The target is an N-acetyltransferase from Romboutsia.

Target sequence: MSLLNLRKVTYEDCYLLFKWINDEAVRKNSFNSENIDIQEHKLWLKKKLQEENTKLYIILKDDCDVGVIRIEKNQEEYIISYSIAREFRGQKIGKQILIYIKEFMKGKKLVGLVKHDNIASIKAFEGAGYKKIIEKEYIKFVSI

Starting nanobody, numbered sequentially along the chain: EVQLVESGGGLVQAGGSLRLSCVASGISRRYHSQAWYRQPPGNERDWVATIYGLYTDYADSVKGRFTVSRDNAKNTLYLQMNSLEPEDTATYYCWDSRNAIWGQGTLVTVSS

The two are predicted to dock like this:
């Protein structure tokens, strides 16, 4: 049984999230790979916390903060984006959260967009049973 | 829910030092995020320092002068404050990622 849970992000998470967003692997695997300035991050977080169509959660495992997932509604689809804290990678938490979020968002179409060379995320989505659609600029994963 | 109790504040002359403590209820884990914030008189609460595992980070205004640490066996978060300046005068709060409620804080007053 999974010991995963979610808690809502608040602005006090800003500096932990700043550490995580500027991790080298997170930047490399993002479609915008430039490092993020603290003032940009603060503004981005304030905006995201106020957006009606955006939900931000901290991923909890055994009461530890192990990652973040963002869910953004775009028309009929929910675009999901996640990252796992460096200290917790290699423990299949990415696969576990992708399974978890399908049930958490049961009845909603979840979409993940992944760079072709992000092998860890590709394997996590595949292992979580998302439908893989290969496109020119990225791989699209869809829950069914 | 985690209850947090801050202590160690007081009146100190500029250049002096204080050590703040924050005792948390419940079991502290290395990988839940904890932080110190401060609220100067008449101002908003500002971030001071964060600790998460072995990672620490500090506001620019306190780097080199303040050190955050914790003792998980005692469920206690610390802030060592050295070379205090009048601008450090504030009520200091601890924050724990498990807790949505702020405590009353501990007042630090730095006289010139």
């Amino acid at each position: 049984m999974s010991l995963l849970n979610l808690r809502k992000v608040t602005y006090e998470d800003c500096y932990l999230l700043f550490k995580w967003i500027n991790d080298e692997a997170v930047r490399k695997n993002s479609f915008n790979s430039e490092n993020i300035d603290i003032q940009e991050h603060k503004l981005w977080l304030k905006k995201k916390l106020q957006e009606e169509n955006t939900k931000l959660y901290i991923i909890l495992k055994d009461d530890c903060d192990v990652g973040v997932i963002r869910i953004e509604k775009n028309q009929e689809e929910y675009i999901i984006s996640y990252s796992i804290a460096r200290e917790f990678r290699g423990q299949k938490i990415g696969k576990q959260i992708l399974i978890y979020i399908k049930e958490f968002m049961k009845g909603k179409k979840l979409v993940g967009l992944v760079k072709h060379d992000n092998i860890a995320s590709i394997k996590a989505f595949e292992g979580a049973g998302y439908k893989k659609i290969i496109e020119k600029e990225y791989i699209k994963f869809v829950s069914i | 829910e985690v209850q947090l109790v801050e202590s160690g504040g007081g009146l100190v002359q500029a250049g002096g030092s204080l050590r703040l403590s924050c005792v948390a209820s419940g079991i502290s884990r290395r990988y839940h995020s904890q932080a110190w914030y401060r609220q100067p008189p008449g101002n908003e609460r500002d971030w001071v320092a964060t600790i998460y595992g072995l990672y620490t980070d500090y506001a620019d205004s306190v780097k080199g002068r303040f050190t955050v640490s914790r003792d998980n066996a005692k469920n206690t978060l610390y802030l060592q404050m050295n070379s205090l300046e009048p601008e450090d005068t504030a009520t200091y709060y601890c924050w724990d990622s498990r807790n949505a409620i702020w405590g009353q804080g501990t007042l630090v007053t730095v006289s010139s």

Every structure and binding outcome described here was computed rather than measured.

The first candidate tested W95→Y in CDR3 and was predicted to bind more loosely than the reference, the best design so far and here the starting nanobody. Both rings packed against the target's E12, and binder R98 gained contact with target D63. Tyrosine's smaller ring may have covered the glutamate less fully, and W95 was kept.

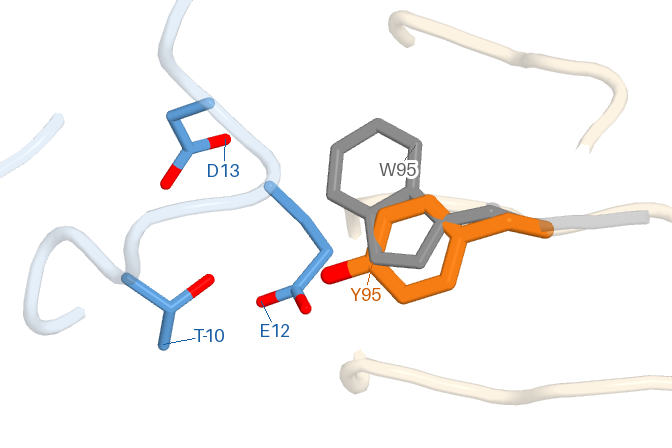
W95→Y near target T10, E12 and D13, with the old side chain gray, the new one orange and target residues blue. Dashes in these pictures mark polar contacts in a single prediction; the text goes by what most predictions agree on, which may be fewer bonds.

The CDR1 variant carrying R29→T and S33→D behaved as a severely compromised binder in the predictions. R29 had rested against target C64, while S33 had touched target L16 and hydrogen-bonded through its backbone to target D65. The variant could not be placed reliably. An aspartate near D65 might be repelled, but either mutation could have been responsible.

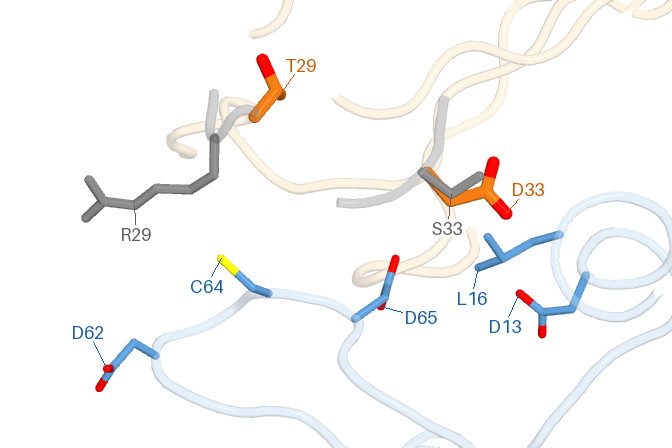
R29→T and S33→D, overlaid on the reference pose near target L16, C64 and D65.

After Y52→W and Y55→L in CDR2, the modelled binder held the target far more loosely than the reference did. W52 kept the tyrosine's contacts with target L16, W20 and D65 and reached A85, E87 and F88, but lost K19. L55 still touched that lysine, as binder D57 now did. These contacts did not explain so large a loss, and the pair was discarded.

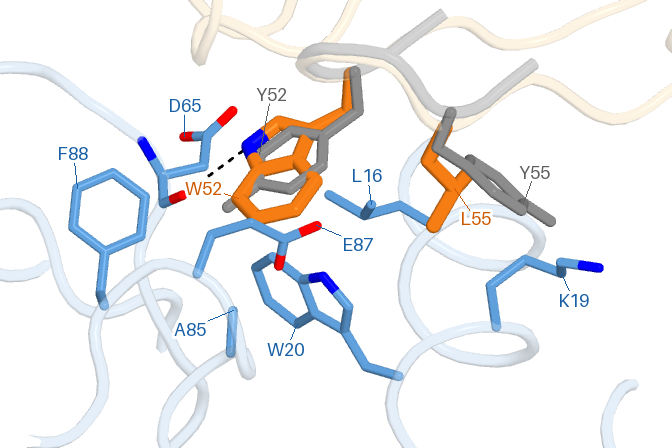
Y52→W and Y55→L beside target L16, K19, W20 and F88.

The predicted outcome of W95→H with S97→Y in CDR3 was a large loss of binding. W95 had lain against target E12 and S97 had hydrogen-bonded to target D65, but the candidate had no dependable binding orientation. Shrinking the ring or crowding the serine's site could each have done harm.

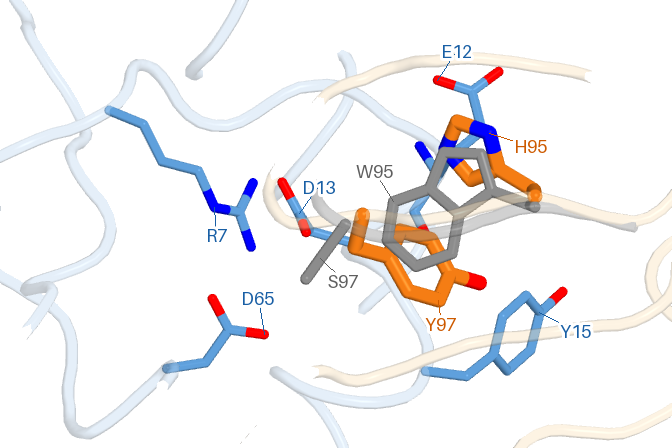
W95→H and S97→Y, overlaid on the reference pose near target R7, E12 and D65.

Y31→L, applied to CDR1, yielded a much looser predicted binder. The tyrosine had packed against target C64, E87 and F88 and shared a backbone-to-backbone hydrogen bond with D65. With leucine, no clear binding arrangement emerged. A shorter, branched side chain probably could not replace the flat ring across this patch.

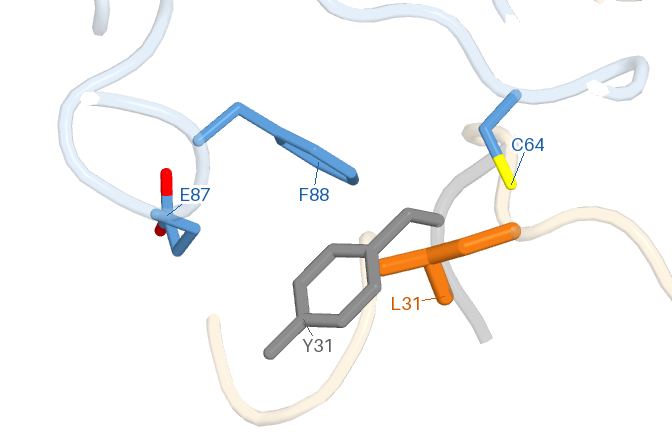
Y31→L, overlaid on the reference pose near target C64, E87 and F88.

With R98→T in CDR3, predicted engagement with the target faded. Neither residue made a stable contact, and binder S97 even gained a backbone hydrogen bond to target R7, so direct contacts did not account for the decline. Arginine's positive charge may have suited the acidic surface around target D63 and D65. The reference was unchanged.

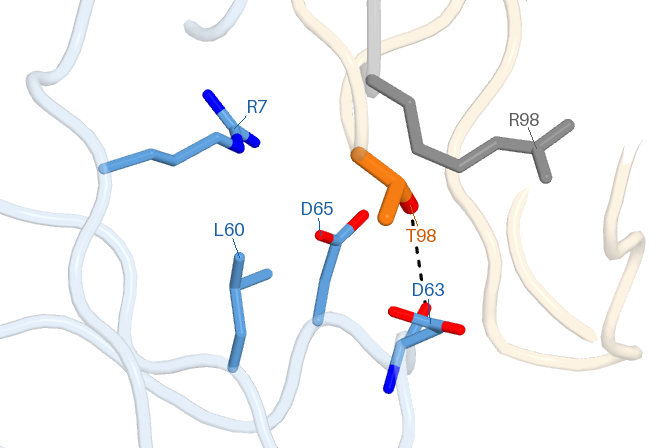
R98→T near target R7, L60, D63 and D65.

The next candidate combined T50→M in CDR2 with W95→Y and was predicted to bind about as tightly as the reference. T50 had only grazed target Y15, whereas the longer, hydrophobic methionine packed against both Y15 and L16. Y95 stayed on target E12. Since W95→Y alone had been unfavorable, the methionine probably offset its cost. Neither mutation was carried forward.

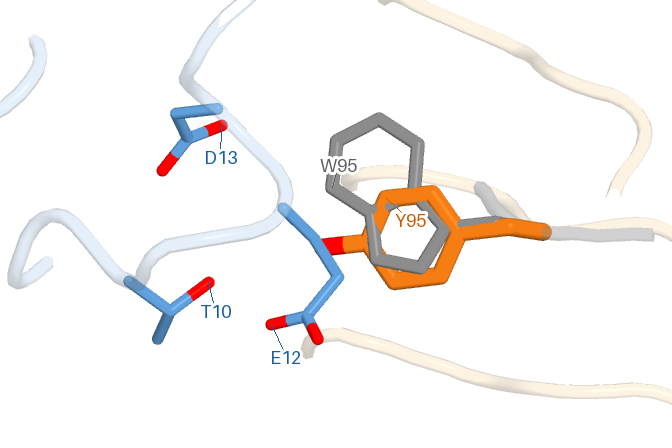
The W95→Y mutation of this pair, near target T10, E12 and D13.

Variant Y52→P behaved as a badly compromised binder in the modelling. Y52 had packed against target L16, K19, W20 and D65 and hydrogen-bonded to the D65 backbone. The proline variant found no convincing placement. Proline has neither an aromatic surface nor a hydrogen-bond donor, and it may also have distorted CDR2.

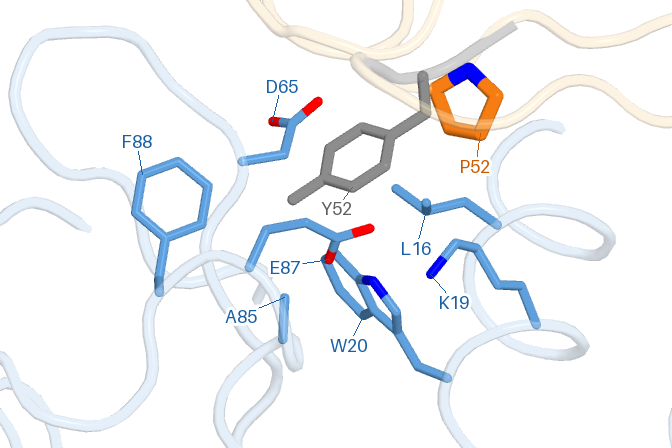
Y52→P, overlaid on the reference pose near target L16, K19, W20 and D65.

After Y31→T, the binder was expected to hold the target much more loosely than the reference. The tyrosine's packing on target C64, E87 and F88 gave way to an uncertain complex. Threonine retained a hydroxyl but, like leucine, was short and branched, suggesting that reach and packing surface mattered here.

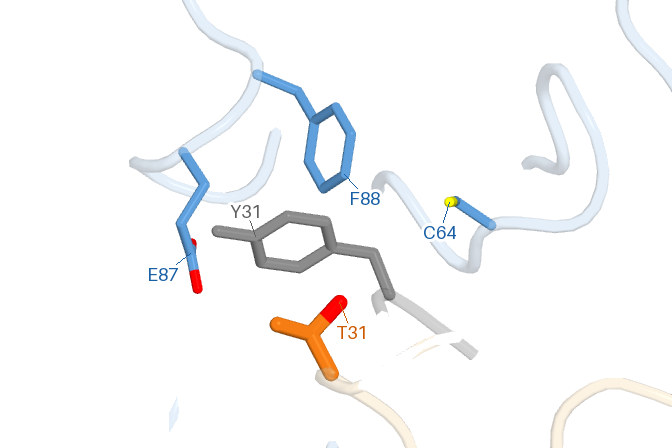
Y31→T beside target C64, E87 and F88.

The computed outcome of Y52→N with W95→Q was a steep loss of binding. Small amides replaced the rings that had lain against the target's L16, K19 and W20 patch and its E12, and the binder's position became unreliable. Lost aromatic surface was a plausible cause, though the two mutations could not be judged separately.

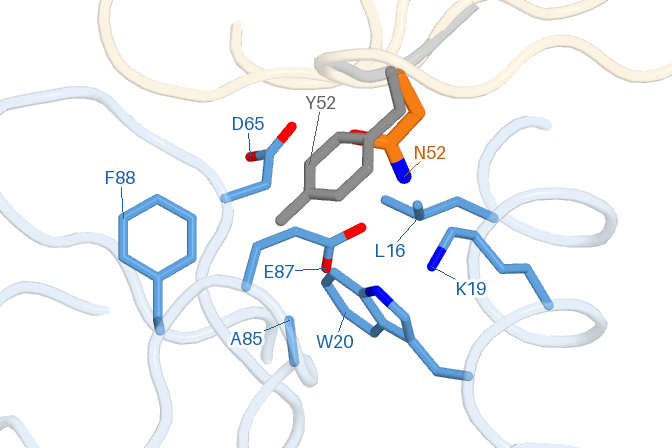
The Y52→N mutation, overlaid on the reference pose near target L16, K19, W20 and D65.

Y55→D in CDR2 and S97→H in CDR3 together yielded a far looser predicted binder. Y55 had packed on target K19 and S97 had bonded to target D65, but no trustworthy complex was obtained. Although aspartate can pair with lysine, it offers little surface for packing against the lysine's carbon chain. Histidine may also have been too bulky at position 97.

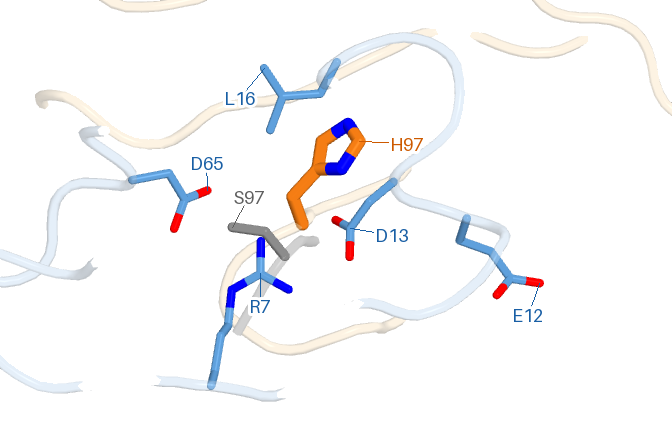
The S97→H mutation near target R7, E12 and D65.

With Y52→W alone, predicted engagement with the target intensified. Tryptophan preserved the packing on target L16, K19, W20 and D65, along with the hydrogen bond to the D65 backbone, and extended to A85, E87 and F88. Binder H32 also gained packing on target D63. The larger ring apparently filled the site better while still supplying a hydrogen-bond donor. This implicated Y55→L in the earlier loss with that pair. The W52 candidate became the reference.

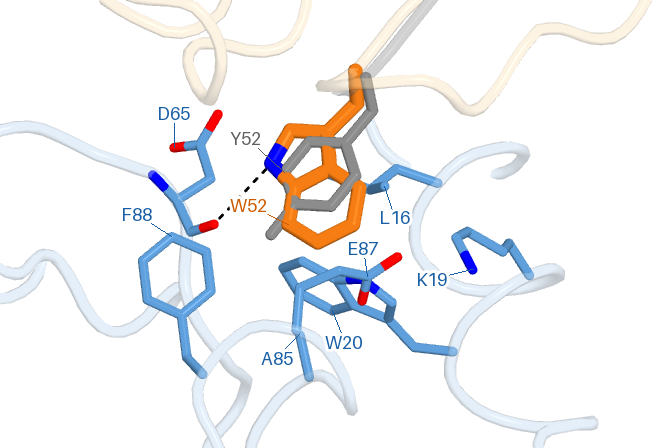
Y52→W among target L16, K19, W20, D65, A85, E87 and F88.

H32→N in CDR1 was then evaluated with W52→K, and the result was a much looser predicted binder than the new reference. H32 had packed on target D63 and hydrogen-bonded to its backbone, while W52 had spanned the patch from target L16 to F88. The candidate had no well-defined pose. Lysine removed the ring and could have brought a like charge near target K19, although H32→N may have contributed. Both mutations were dropped.

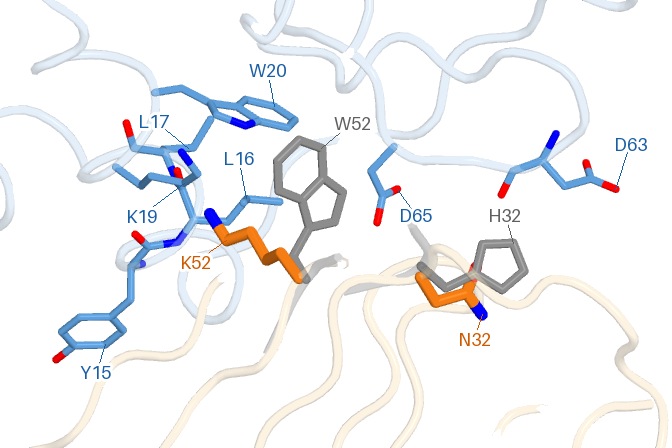
H32→N and W52→K, overlaid on the reference pose near target K19, W20, D63 and D65.

The variant with H32→T and Y55→F behaved as an improved binder in the predictions. T32 gave up histidine's packing on target D63 but kept the hydrogen bond to its backbone. F55 retained target K19 and added L16, a contact suited to a more hydrophobic ring. Elsewhere, binder S97 gained a hydrogen bond to target R7, and binder R98 packed on D63. Neither mutation was tested alone, so the gain belonged to the pair, and this candidate became the reference.

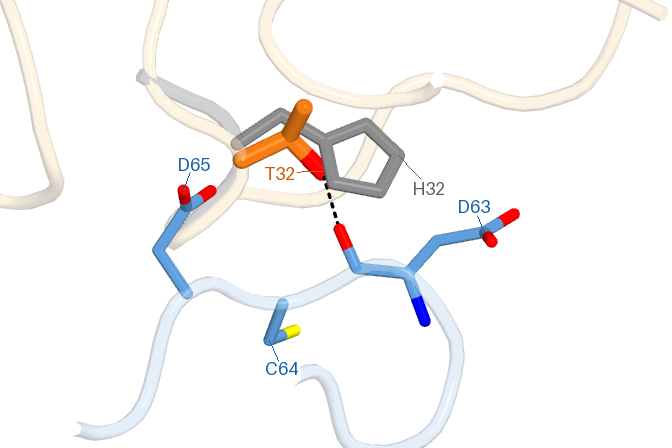
The H32→T mutation beside target D63, C64 and D65.

After Y31→M, the modelled binder held the target more loosely than the reference. Methionine kept the packing on target C64, E87 and F88 and the backbone bond with D65, so lost contacts did not explain the result. Its length may have preserved a reach that leucine and threonine lacked, without matching the rigid, flat ring. Y31 was retained.

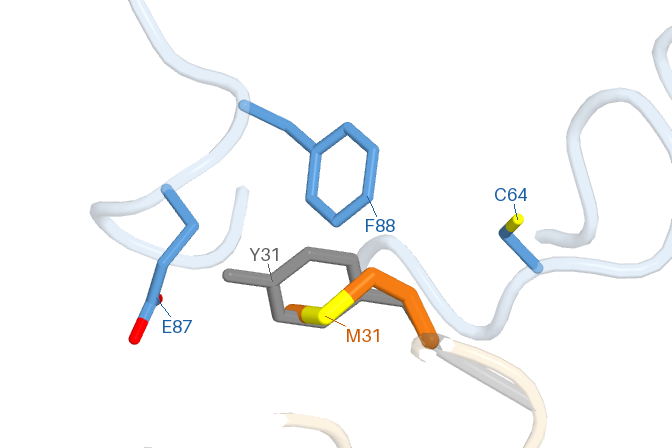
Y31→M beside target C64, E87 and F88.

The best design overall carried H32→T, Y52→W and Y55→F. It had a confidently modelled interface and was predicted to bind far better than the starting nanobody.

Final sequence: EVQLVESGGGLVQAGGSLRLSCVASGISRRYTSQAWYRQPPGNERDWVATIWGLFTDYADSVKGRFTVSRDNAKNTLYLQMNSLEPEDTATYYCWDSRNAIWGQGTLVTVSS

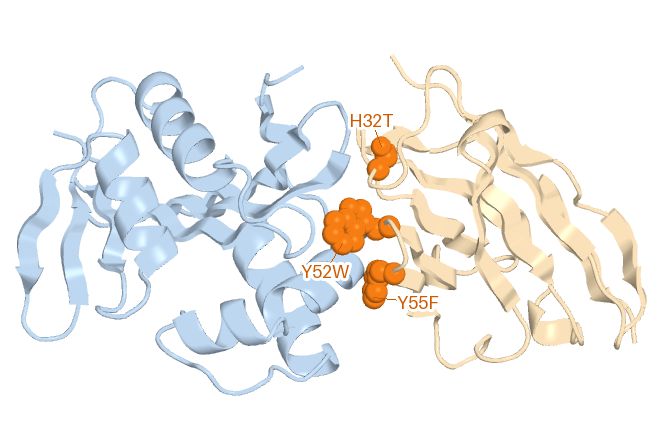
The final complex, with the target pale blue, the binder pale orange and the mutated side chains as orange spheres.

Against this target, the predictions favored aromatic packing around a set of hydrogen bonds. Binder position 52 did best with tryptophan, which bridged target L16, K19 and W20 to A85, E87 and F88 and bonded to the D65 backbone. Position 31 preferred tyrosine against target C64, E87 and F88. Position 55 appeared to need a ring against target K19, with phenylalanine favored in combination with T32. Tryptophan was preferred at position 95, covering target E12 alongside the framework's Y37 and W102, while binder W47 packed on target Y15.

The polar contacts centered on target D63, D65 and R7. Binder T32 bonded to the D63 backbone, the backbones of Y31 and S33 bonded to D65, and the small S97 engaged both D65 and R7. Arginine was favored over threonine at binder position 98, near the acidic patch. Methionine at position 50 remained a possible addition, though it was never tested alone.

The predictions argued against replacing the rings at binder positions 31, 52 and 55 with non-aromatic side chains, or shrinking the ring at 95. Bulky residues at 97 and aspartate at 33 also looked risky, although those appeared only alongside other mutations.